# Fitting a nanobody to an AsnC family regulator

The nanobody covered a mixed surface on its target, a bacterial transcriptional regulator of the AsnC family. A helix, neighboring strands and a loop presented hydrophobic and aromatic side chains alongside charged ones.

Target sequence: MATAMVLVTADPGKDRKVAQELKKIKGIEGVCLVSGLYDVVATVRGGSAEDILGTVYDKIRALPGVRGSHTMFCLEV

Starting nanobody (VHH): QVQLQESGGGLVQAGGSLRLSCAASGSIFSDDTKGWYRQAPGKQREFVAISIDGLTYDAGSVKGRFTISRDNAKNTVYLQMNSLEPEDTAVYYCNVDLFLDDYWGQGTQVTVSA

The two are predicted to dock like this:
């Protein structure tokens, strides 16, 4: 089981829509609208790092209104 | 400031191979995510392959035919494209994901003739 925090930037005015759509994606466990340099943060789980990359690149970045993303794989302590 | 320069595109017959290169300057080398996208005429830009910290992921449409790799000493990312099909015809863009923003190259044309 692998976990990542995915930071998402959205097109102007699309942050809430992107956040709502992110909640529908399998493997996403938490979605927050955030202040600062990014717009949305999601916690993504998968069976492997490759599964997480599939979620990010096939699903998250494919959503209308997503401008970019940054993936941080978690090491649980 | 990150600058990306793609090379290696061109015209190739179906079944052929090409190797694309993307040289990056000014990037945060060890922290970045490098990838390839493509855009065919009249279509939206589509993900092709990504390399992050020793891991790779390929889009289903190119899985098994394209291989992304990187040379950290040259700050360069590559896309080896084998078994090319006419549907692979597109402008291919290099991408670097640096913490705050994505950076894109200007693109290199790949044309696959039947």
């Amino acid at each position: 089981m692998a976990t990542a925090m995915v930071l998402v930037t959205a097109d102007p005015g699309k942050d809430r829509k992107v956040a709502q759509e992110l909640k529908k994606i399998k493997g996403i466990e938490g979605v927050c609208l955030v202040s600062g340099l990014y717009d949305v943060v999601a916690t993504v789980r998968g069976g492997s790092a490759e599964d997480i990359l599939g979620t990010v690149y096939d699903k998250i970045r494919a959503l209308p209104g997503v401008r970019g993303s940054h993936t941080m794989f978690c090491l649980e302590v | 400031q990150v600058q990306l320069q793609e090379s290696g595109g061109g015209l190739v017959q179906a079944g052929g191979s090409l190797r694309l290169s993307c040289a990056a300057s000014g990037s945060i080398f060890s922290d970045d995510t490098k990838g390839w996208y493509r855009q065919a005429p009249g279509k939206q830009r589509e993900f092709v392959a990504i390399s992050i910290d020793g891991l790779t992921y390929d889009a289903g449409s190119v899985k098994g035919r394209f291989t992304i790799s990187r040379d950290n000493a040259k700050n360069t990312v590559y896309l080896q494209m084998n078994s090319l099909e006419p549907e692979d015809t597109a402008v291919y863009y290099c991408n670097v994901d640096l913490f705050l923003d994505d950076y894109w190259g200007q693109g290199t044309q790949v044309t696959v003739s039947a």

All structures and binding effects described here came from computation, and none was measured in a laboratory. Residues were numbered sequentially along each chain, without an antibody numbering scheme, and both chains had a Tyr57. Each mutant was built from and compared with the incumbent, the best design up to that point.

## 1. Asp97→Glu

Binder Asp97, in CDR3, lay against target His70. Computed for Asp97→Glu: much tighter binding to the target. This mutant became the incumbent.

The glutamate left His70 and settled against target Tyr57 and Arg61, making a hydrogen bond to the first and a salt bridge to the second. The extra methylene probably let the same negative charge reach a positive partner.

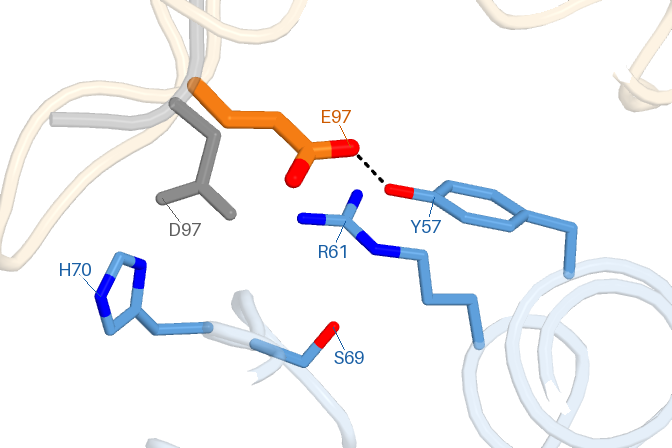
Asp97→Glu is shown with the old side chain in gray, the new one in orange, and target Tyr57, Arg61, Ser69 and His70 in blue. The close-ups each come from a single predicted structure, whose polar contacts are dashed; the text goes by what most predictions agree on, which may be fewer bonds.

## 2. Tyr57→His

Binder Tyr57, in CDR2, rested on Glu50, Leu53, Gly54 and Asp58 of the target helix and hydrogen-bonded to Asp58. When introduced into this binder, Tyr57→His was predicted to impair binding, and the incumbent stood.

Histidine kept the hydrogen bond and most of the packing but no longer reached Glu50. Its smaller, more polar ring probably covered the helix less well.

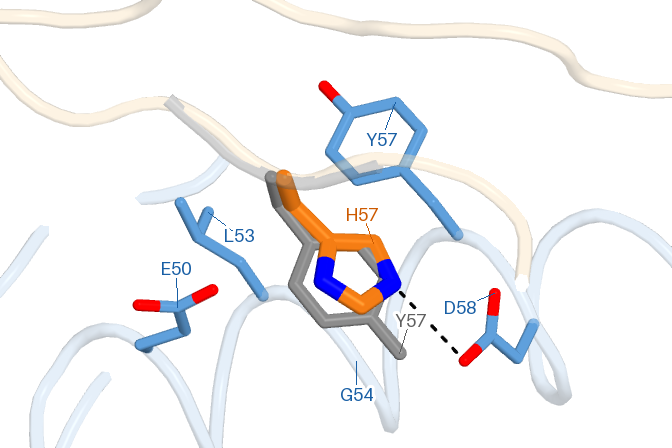
Tyr57→His is shown with target Glu50, Leu53, Gly54, Tyr57 and Asp58.

## 3. Ile50→Lys/Leu55→Tyr

In CDR2, binder Ile50 touched target Tyr57, and Leu55 touched target Leu53 and Phe73. The predicted summary for Ile50→Lys/Leu55→Tyr was a large setback, so neither mutation was kept.

Lys50 still met target Tyr57, as the binder's own Tyr57 now did too. Tyr55 held on to Phe73 but traded Leu53 for Ala49. A charge in a hydrophobic setting or an oversized ring could have been costly, but the two were not separated.

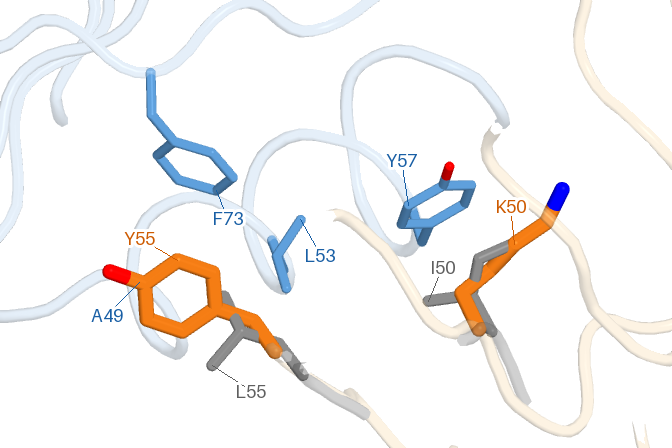
Ile50→Lys/Leu55→Tyr is shown with target Ala49, Leu53, Tyr57 and Phe73.

## 4. Leu100→Pro

Binder Leu100, in CDR3, lay against Leu37 and Tyr38 of the target loop. The Leu100→Pro variant's engagement with the target was predicted to remain about steady, and the incumbent stayed.

Proline only grazed target Thr9 and Leu37, while binder Phe99 gained packing against Tyr38. The neighbor may have compensated, or the leucine may have contributed little.

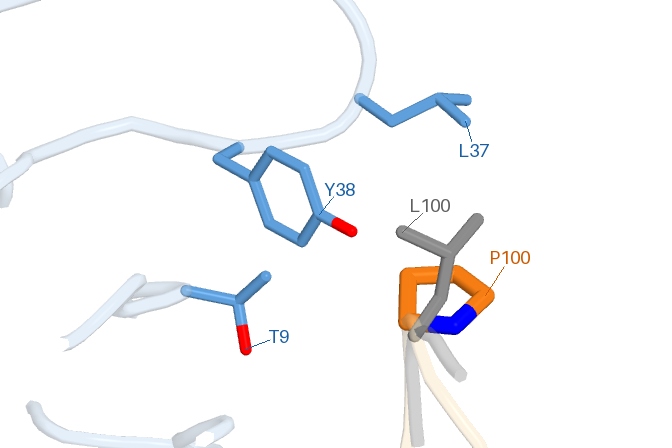
Leu100→Pro is shown with target Thr9, Leu37 and Tyr38.

## 5. Ile52→Glu/Asp102→Glu

Binder Ile52, in CDR2, touched target Leu53, and Asp102, in CDR3, formed a salt bridge with target Arg61. Making Ile52→Glu/Asp102→Glu left modelled binding roughly where it was, and the pair was not adopted.

Glu52 hydrogen-bonded to target Tyr57, Glu102 found no lasting partner, and binder Leu55 picked up target Ala49. Binder Glu97 lost its hydrogen bond and packing but retained its salt bridge. Gains and losses may have cancelled.

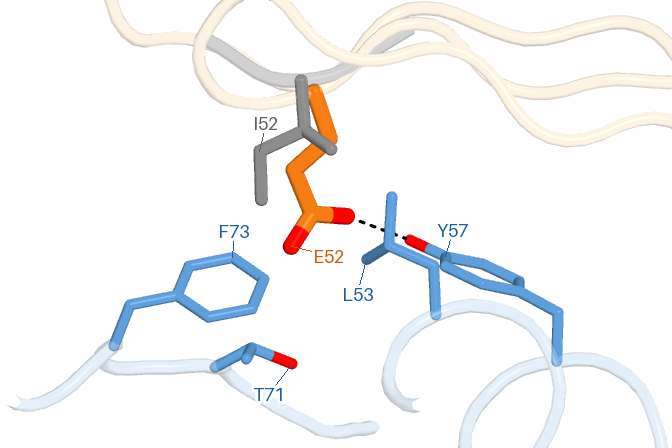
Ile52→Glu is shown with target Leu53, Tyr57, Thr71 and Phe73.

## 6. Asp101→Asn

Binder Asp101, in CDR3, made a salt bridge with target Arg67. With Asp101→Asn, the modelled association seemed to hold, and the incumbent was unchanged.

The neutral amide made no persistent contact with the target. The bridge was therefore probably worth little, as is common when water competes for both charges.

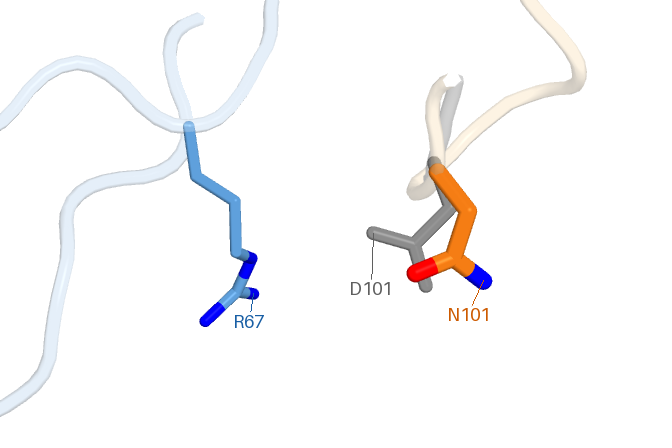
Asp101→Asn is shown with target Arg67.

## 7. Thr33→Tyr/Leu55→Ser

Binder Thr33, in CDR1, only brushed target Tyr57, while Leu55 sat against target Leu53 and Phe73. Computed for Thr33→Tyr/Leu55→Ser: weaker binding. Both mutations were dropped.

Tyr33 lay against target Thr71 and hydrogen-bonded to its backbone, but Ser55 scarcely reached Leu53. Binder Ile52 also lost Leu53, and Asp101 lost its bridge to target Arg67. Uncovering the hydrophobic patch plausibly outweighed the new contacts, although neither mutation was tested alone.

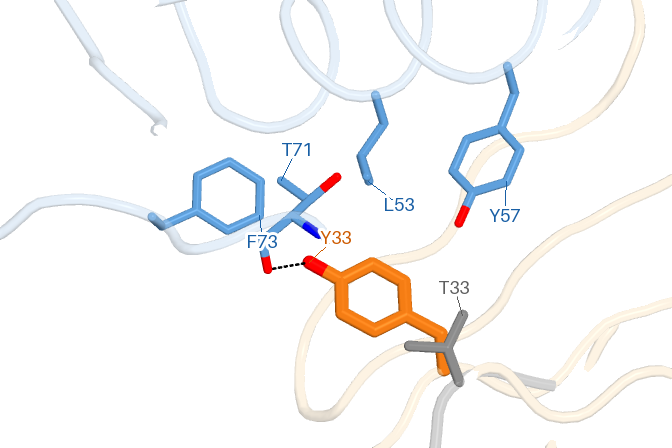
Thr33→Tyr is shown with target Leu53, Tyr57, Thr71 and Phe73.

## 8. Asp53→Gly/Tyr57→His

Binder Asp53, in CDR2, had no stable contact with the target, whereas binder Tyr57 spanned the helix from Glu50 to Asp58. Introducing Asp53→Gly/Tyr57→His was expected to impair binding, so the incumbent remained.

Gly53 also stayed out of contact, and His57 again kept the hydrogen bond to target Asp58 while losing Glu50. The resemblance to mutant 2 suggested that histidine was sufficient to explain the decline.

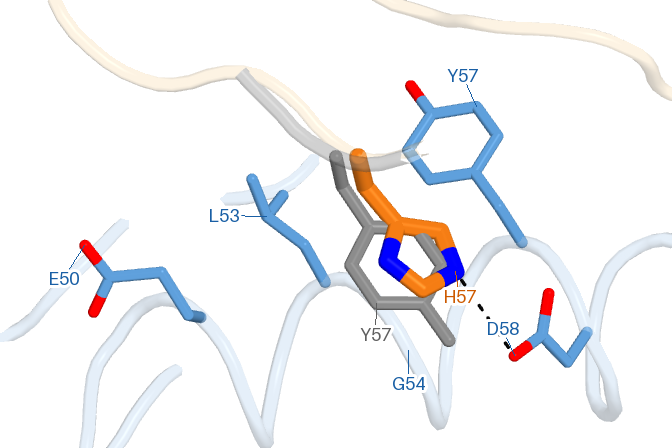
Tyr57→His is shown beside target Glu50, Leu53, Gly54, Tyr57 and Asp58.

## 9. Tyr57→Arg/Leu100→Val

Binder Tyr57 lay along the target helix, hydrogen-bonded to Asp58, and Leu100 touched target Leu37 and Tyr38. In summary, Tyr57→Arg/Leu100→Val was a major predicted setback and was discarded.

Arg57 formed a salt bridge with target Asp58, hydrogen-bonded to the backbone of Glu50, and still touched Leu53 and Gly54. Val100 kept only Tyr38. Since position 100 had tolerated proline, arginine was the likelier cause, though this was not isolated. A flexible charged chain may have been a poor substitute for a flat ring, even with a complementary charge nearby.

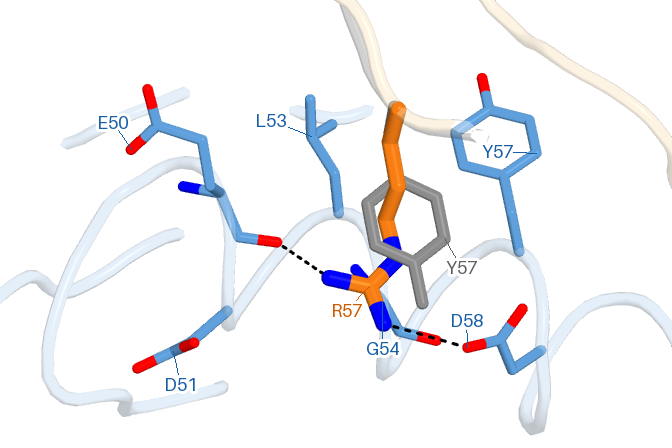
Tyr57→Arg is shown with target Glu50, Asp51, Leu53, Gly54, Tyr57 and Asp58.

## 10. Asp58→Tyr/Phe99→Pro

Binder Asp58, in CDR2, had no lasting target contact, and Phe99, in CDR3, made a backbone hydrogen bond with target Tyr38. The Asp58→Tyr/Phe99→Pro variant's engagement was predicted to intensify, and it became the incumbent.

Tyr58 made no stable contact either, and Pro99 preserved the backbone bond. Binder Tyr57 gained packing against target Tyr57, while Asp101 lost its bridge to target Arg67. Proline might have stiffened CDR3, or removing an acid might have eased repulsion from the helix's acidic residues, but neither mutation could be credited alone.

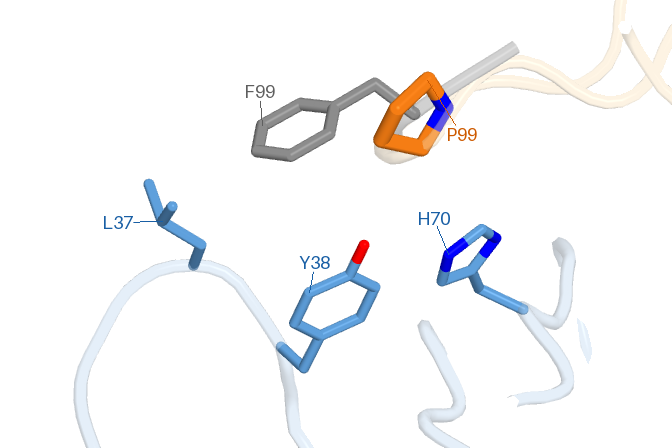
Phe99→Pro is shown with target Leu37, Tyr38 and His70.

## 11. Tyr57→His

Binder Tyr57 now touched target Glu50, Leu53, Gly54, Tyr57 and Asp58, and still hydrogen-bonded to Asp58. Making Tyr57→His in this background lowered predicted binding, so tyrosine stayed.

Histidine retained the hydrogen bond but lost target Glu50 and Tyr57. A salt bridge from binder framework Lys63 to Glu50 also disappeared. Again, the reach of the larger ring appeared to matter.

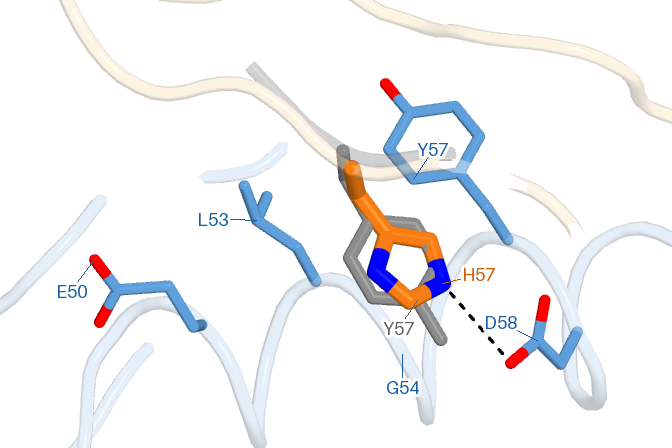
Tyr57→His is shown among target Glu50, Leu53, Gly54, Tyr57 and Asp58.

## 12. Leu55→Tyr/Tyr57→Gly

Binder Leu55 covered target Leu53 and Phe73, and binder Tyr57 covered the adjoining helix face. With Leu55→Tyr/Tyr57→Gly, the modelled association seemed to deteriorate sharply, and the incumbent was retained.

The mutant could not be placed reliably on the target, so no new contacts could be assigned. Removing the ring at 57 was a plausible cause, but Tyr55 had also appeared in the large setback of mutant 3.

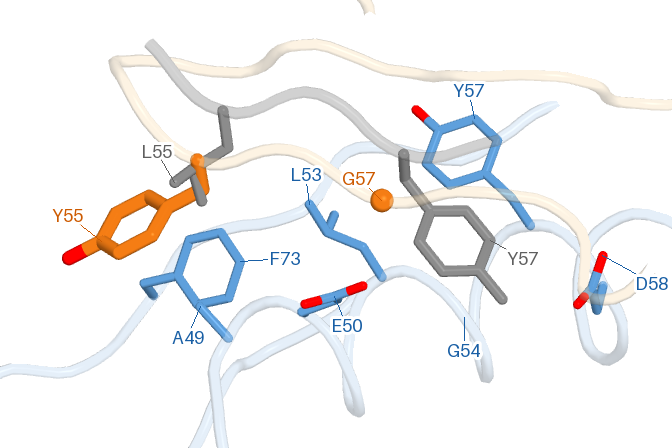
Leu55→Tyr/Tyr57→Gly is shown with target Ala49, Glu50, Leu53, Gly54, Tyr57, Asp58 and Phe73.

## 13. Ile52→Val/Leu100→Pro

Binder Ile52 touched target Leu53, and Leu100 touched target Leu37 and Tyr38. Computed for Ile52→Val/Leu100→Pro: essentially unaltered binding. The incumbent kept its place.

Both smaller residues retained those partners. Binder Pro99 lost its backbone bond to target Tyr38 but gained packing against His70, and the two Tyr57 residues parted. Positions 52 and 100 apparently tolerated modest trimming.

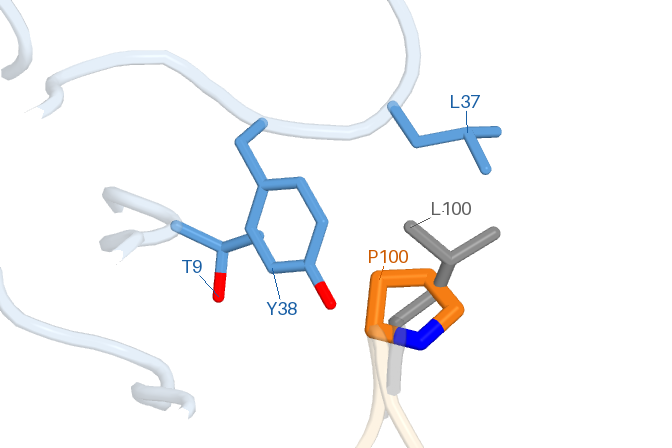
Leu100→Pro is shown beside target Thr9, Leu37 and Tyr38.

## 14. Thr33→Pro

Binder Thr33 made only glancing contact with target Tyr57. When introduced into this binder, Thr33→Pro was predicted to improve binding, and the mutant took over as incumbent.

Proline had no persistent target contact, so the contacts did not explain the gain. Its restricted backbone may have favored a suitable CDR1 shape.

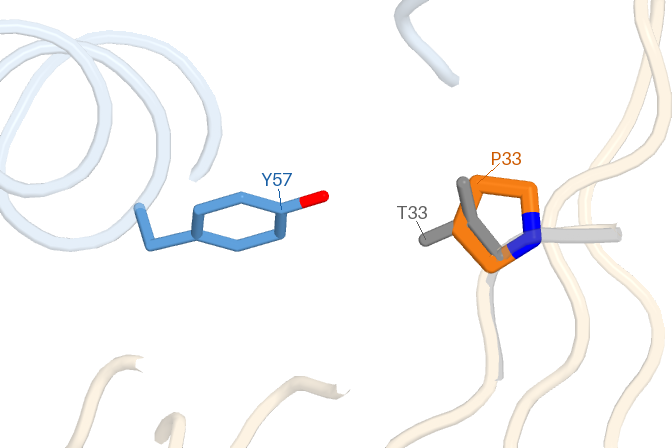
Thr33→Pro is shown with target Tyr57.

## 15. Asp102→Tyr

Binder Asp102 formed a salt bridge with target Arg61. The predicted summary for Asp102→Tyr was a severe setback, and aspartate stayed.

Tyrosine gave up the bridge, lay against target Gly68 and hydrogen-bonded to the backbone of Ser69. Binder Leu55 gained target Ala49, but Glu97 lost its packing against Arg61 and the two Tyr57 residues separated. Mutant 5 had also lacked the bridge at 102 without an overall cost, so added bulk or the loss of negative charge near Arg61 probably mattered more than that one contact.

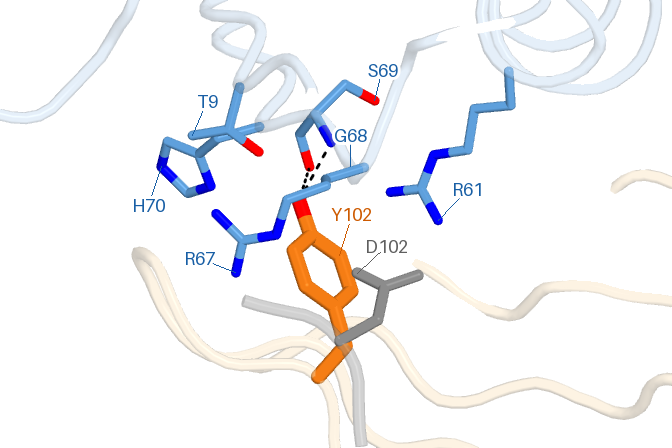
Asp102→Tyr is shown with target Thr9, Arg61, Arg67, Gly68, Ser69 and His70.

## 16. Asp102→Glu

The starting point was again binder Asp102, paired with target Arg61. The Asp102→Glu variant's engagement was expected to remain about steady, and the incumbent was not replaced.

Glutamate kept the salt bridge and added a hydrogen bond to the backbone of target Ser69, while contact between the two Tyr57 residues lapsed. Either acid seemed to suit this position.

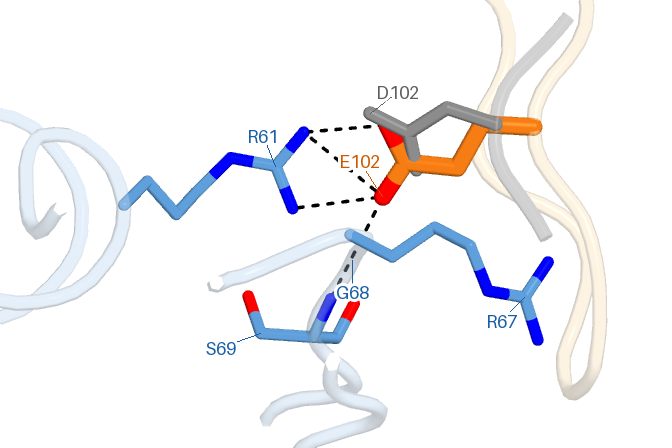
Asp102→Glu is shown with target Arg61, Arg67, Gly68 and Ser69.

## The final design

The best design overall was mutant 14, which carried Thr33→Pro/Asp58→Tyr/Asp97→Glu/Phe99→Pro. It was predicted to bind far better than the starting nanobody, and its interface was modelled with confidence.

Final sequence: QVQLQESGGGLVQAGGSLRLSCAASGSIFSDDPKGWYRQAPGKQREFVAISIDGLTYYAGSVKGRFTISRDNAKNTVYLQMNSLEPEDTAVYYCNVELPLDDYWGQGTQVTVSA

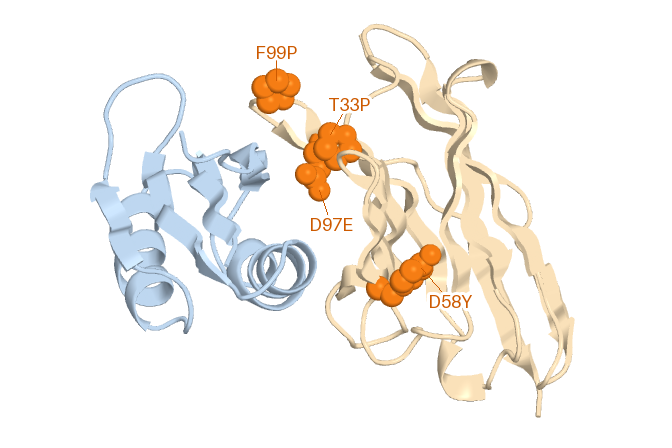
The whole final complex is shown with the target in pale blue, the binder in pale orange, and side chains that differ from the start as orange spheres.

## What this target wanted from a binder

The predictions favored acidic side chains around target Arg61: the longer glutamate at binder position 97, and aspartate or glutamate at 102. Binder framework Tyr37 also hydrogen-bonded to this arginine but was never varied.

Along the target helix, they favored tyrosine at binder position 57, broad enough to cover the surface and able to hydrogen-bond to target Asp58. The best design also retained binder Leu55 against target Leu53 and Phe73, and binder Phe47 and Ile50 against target Tyr57. Proline was favored at binder position 33, as was Tyr58 together with Pro99, although the contacts did little to explain why. Binder positions 52, 100 and 101 were more forgiving.

The predictions argued against histidine at binder position 57 and tyrosine at 102. Arginine or glycine at 57, lysine at 50, and tyrosine or serine at 55 also looked best avoided, though each was tested only alongside another mutation.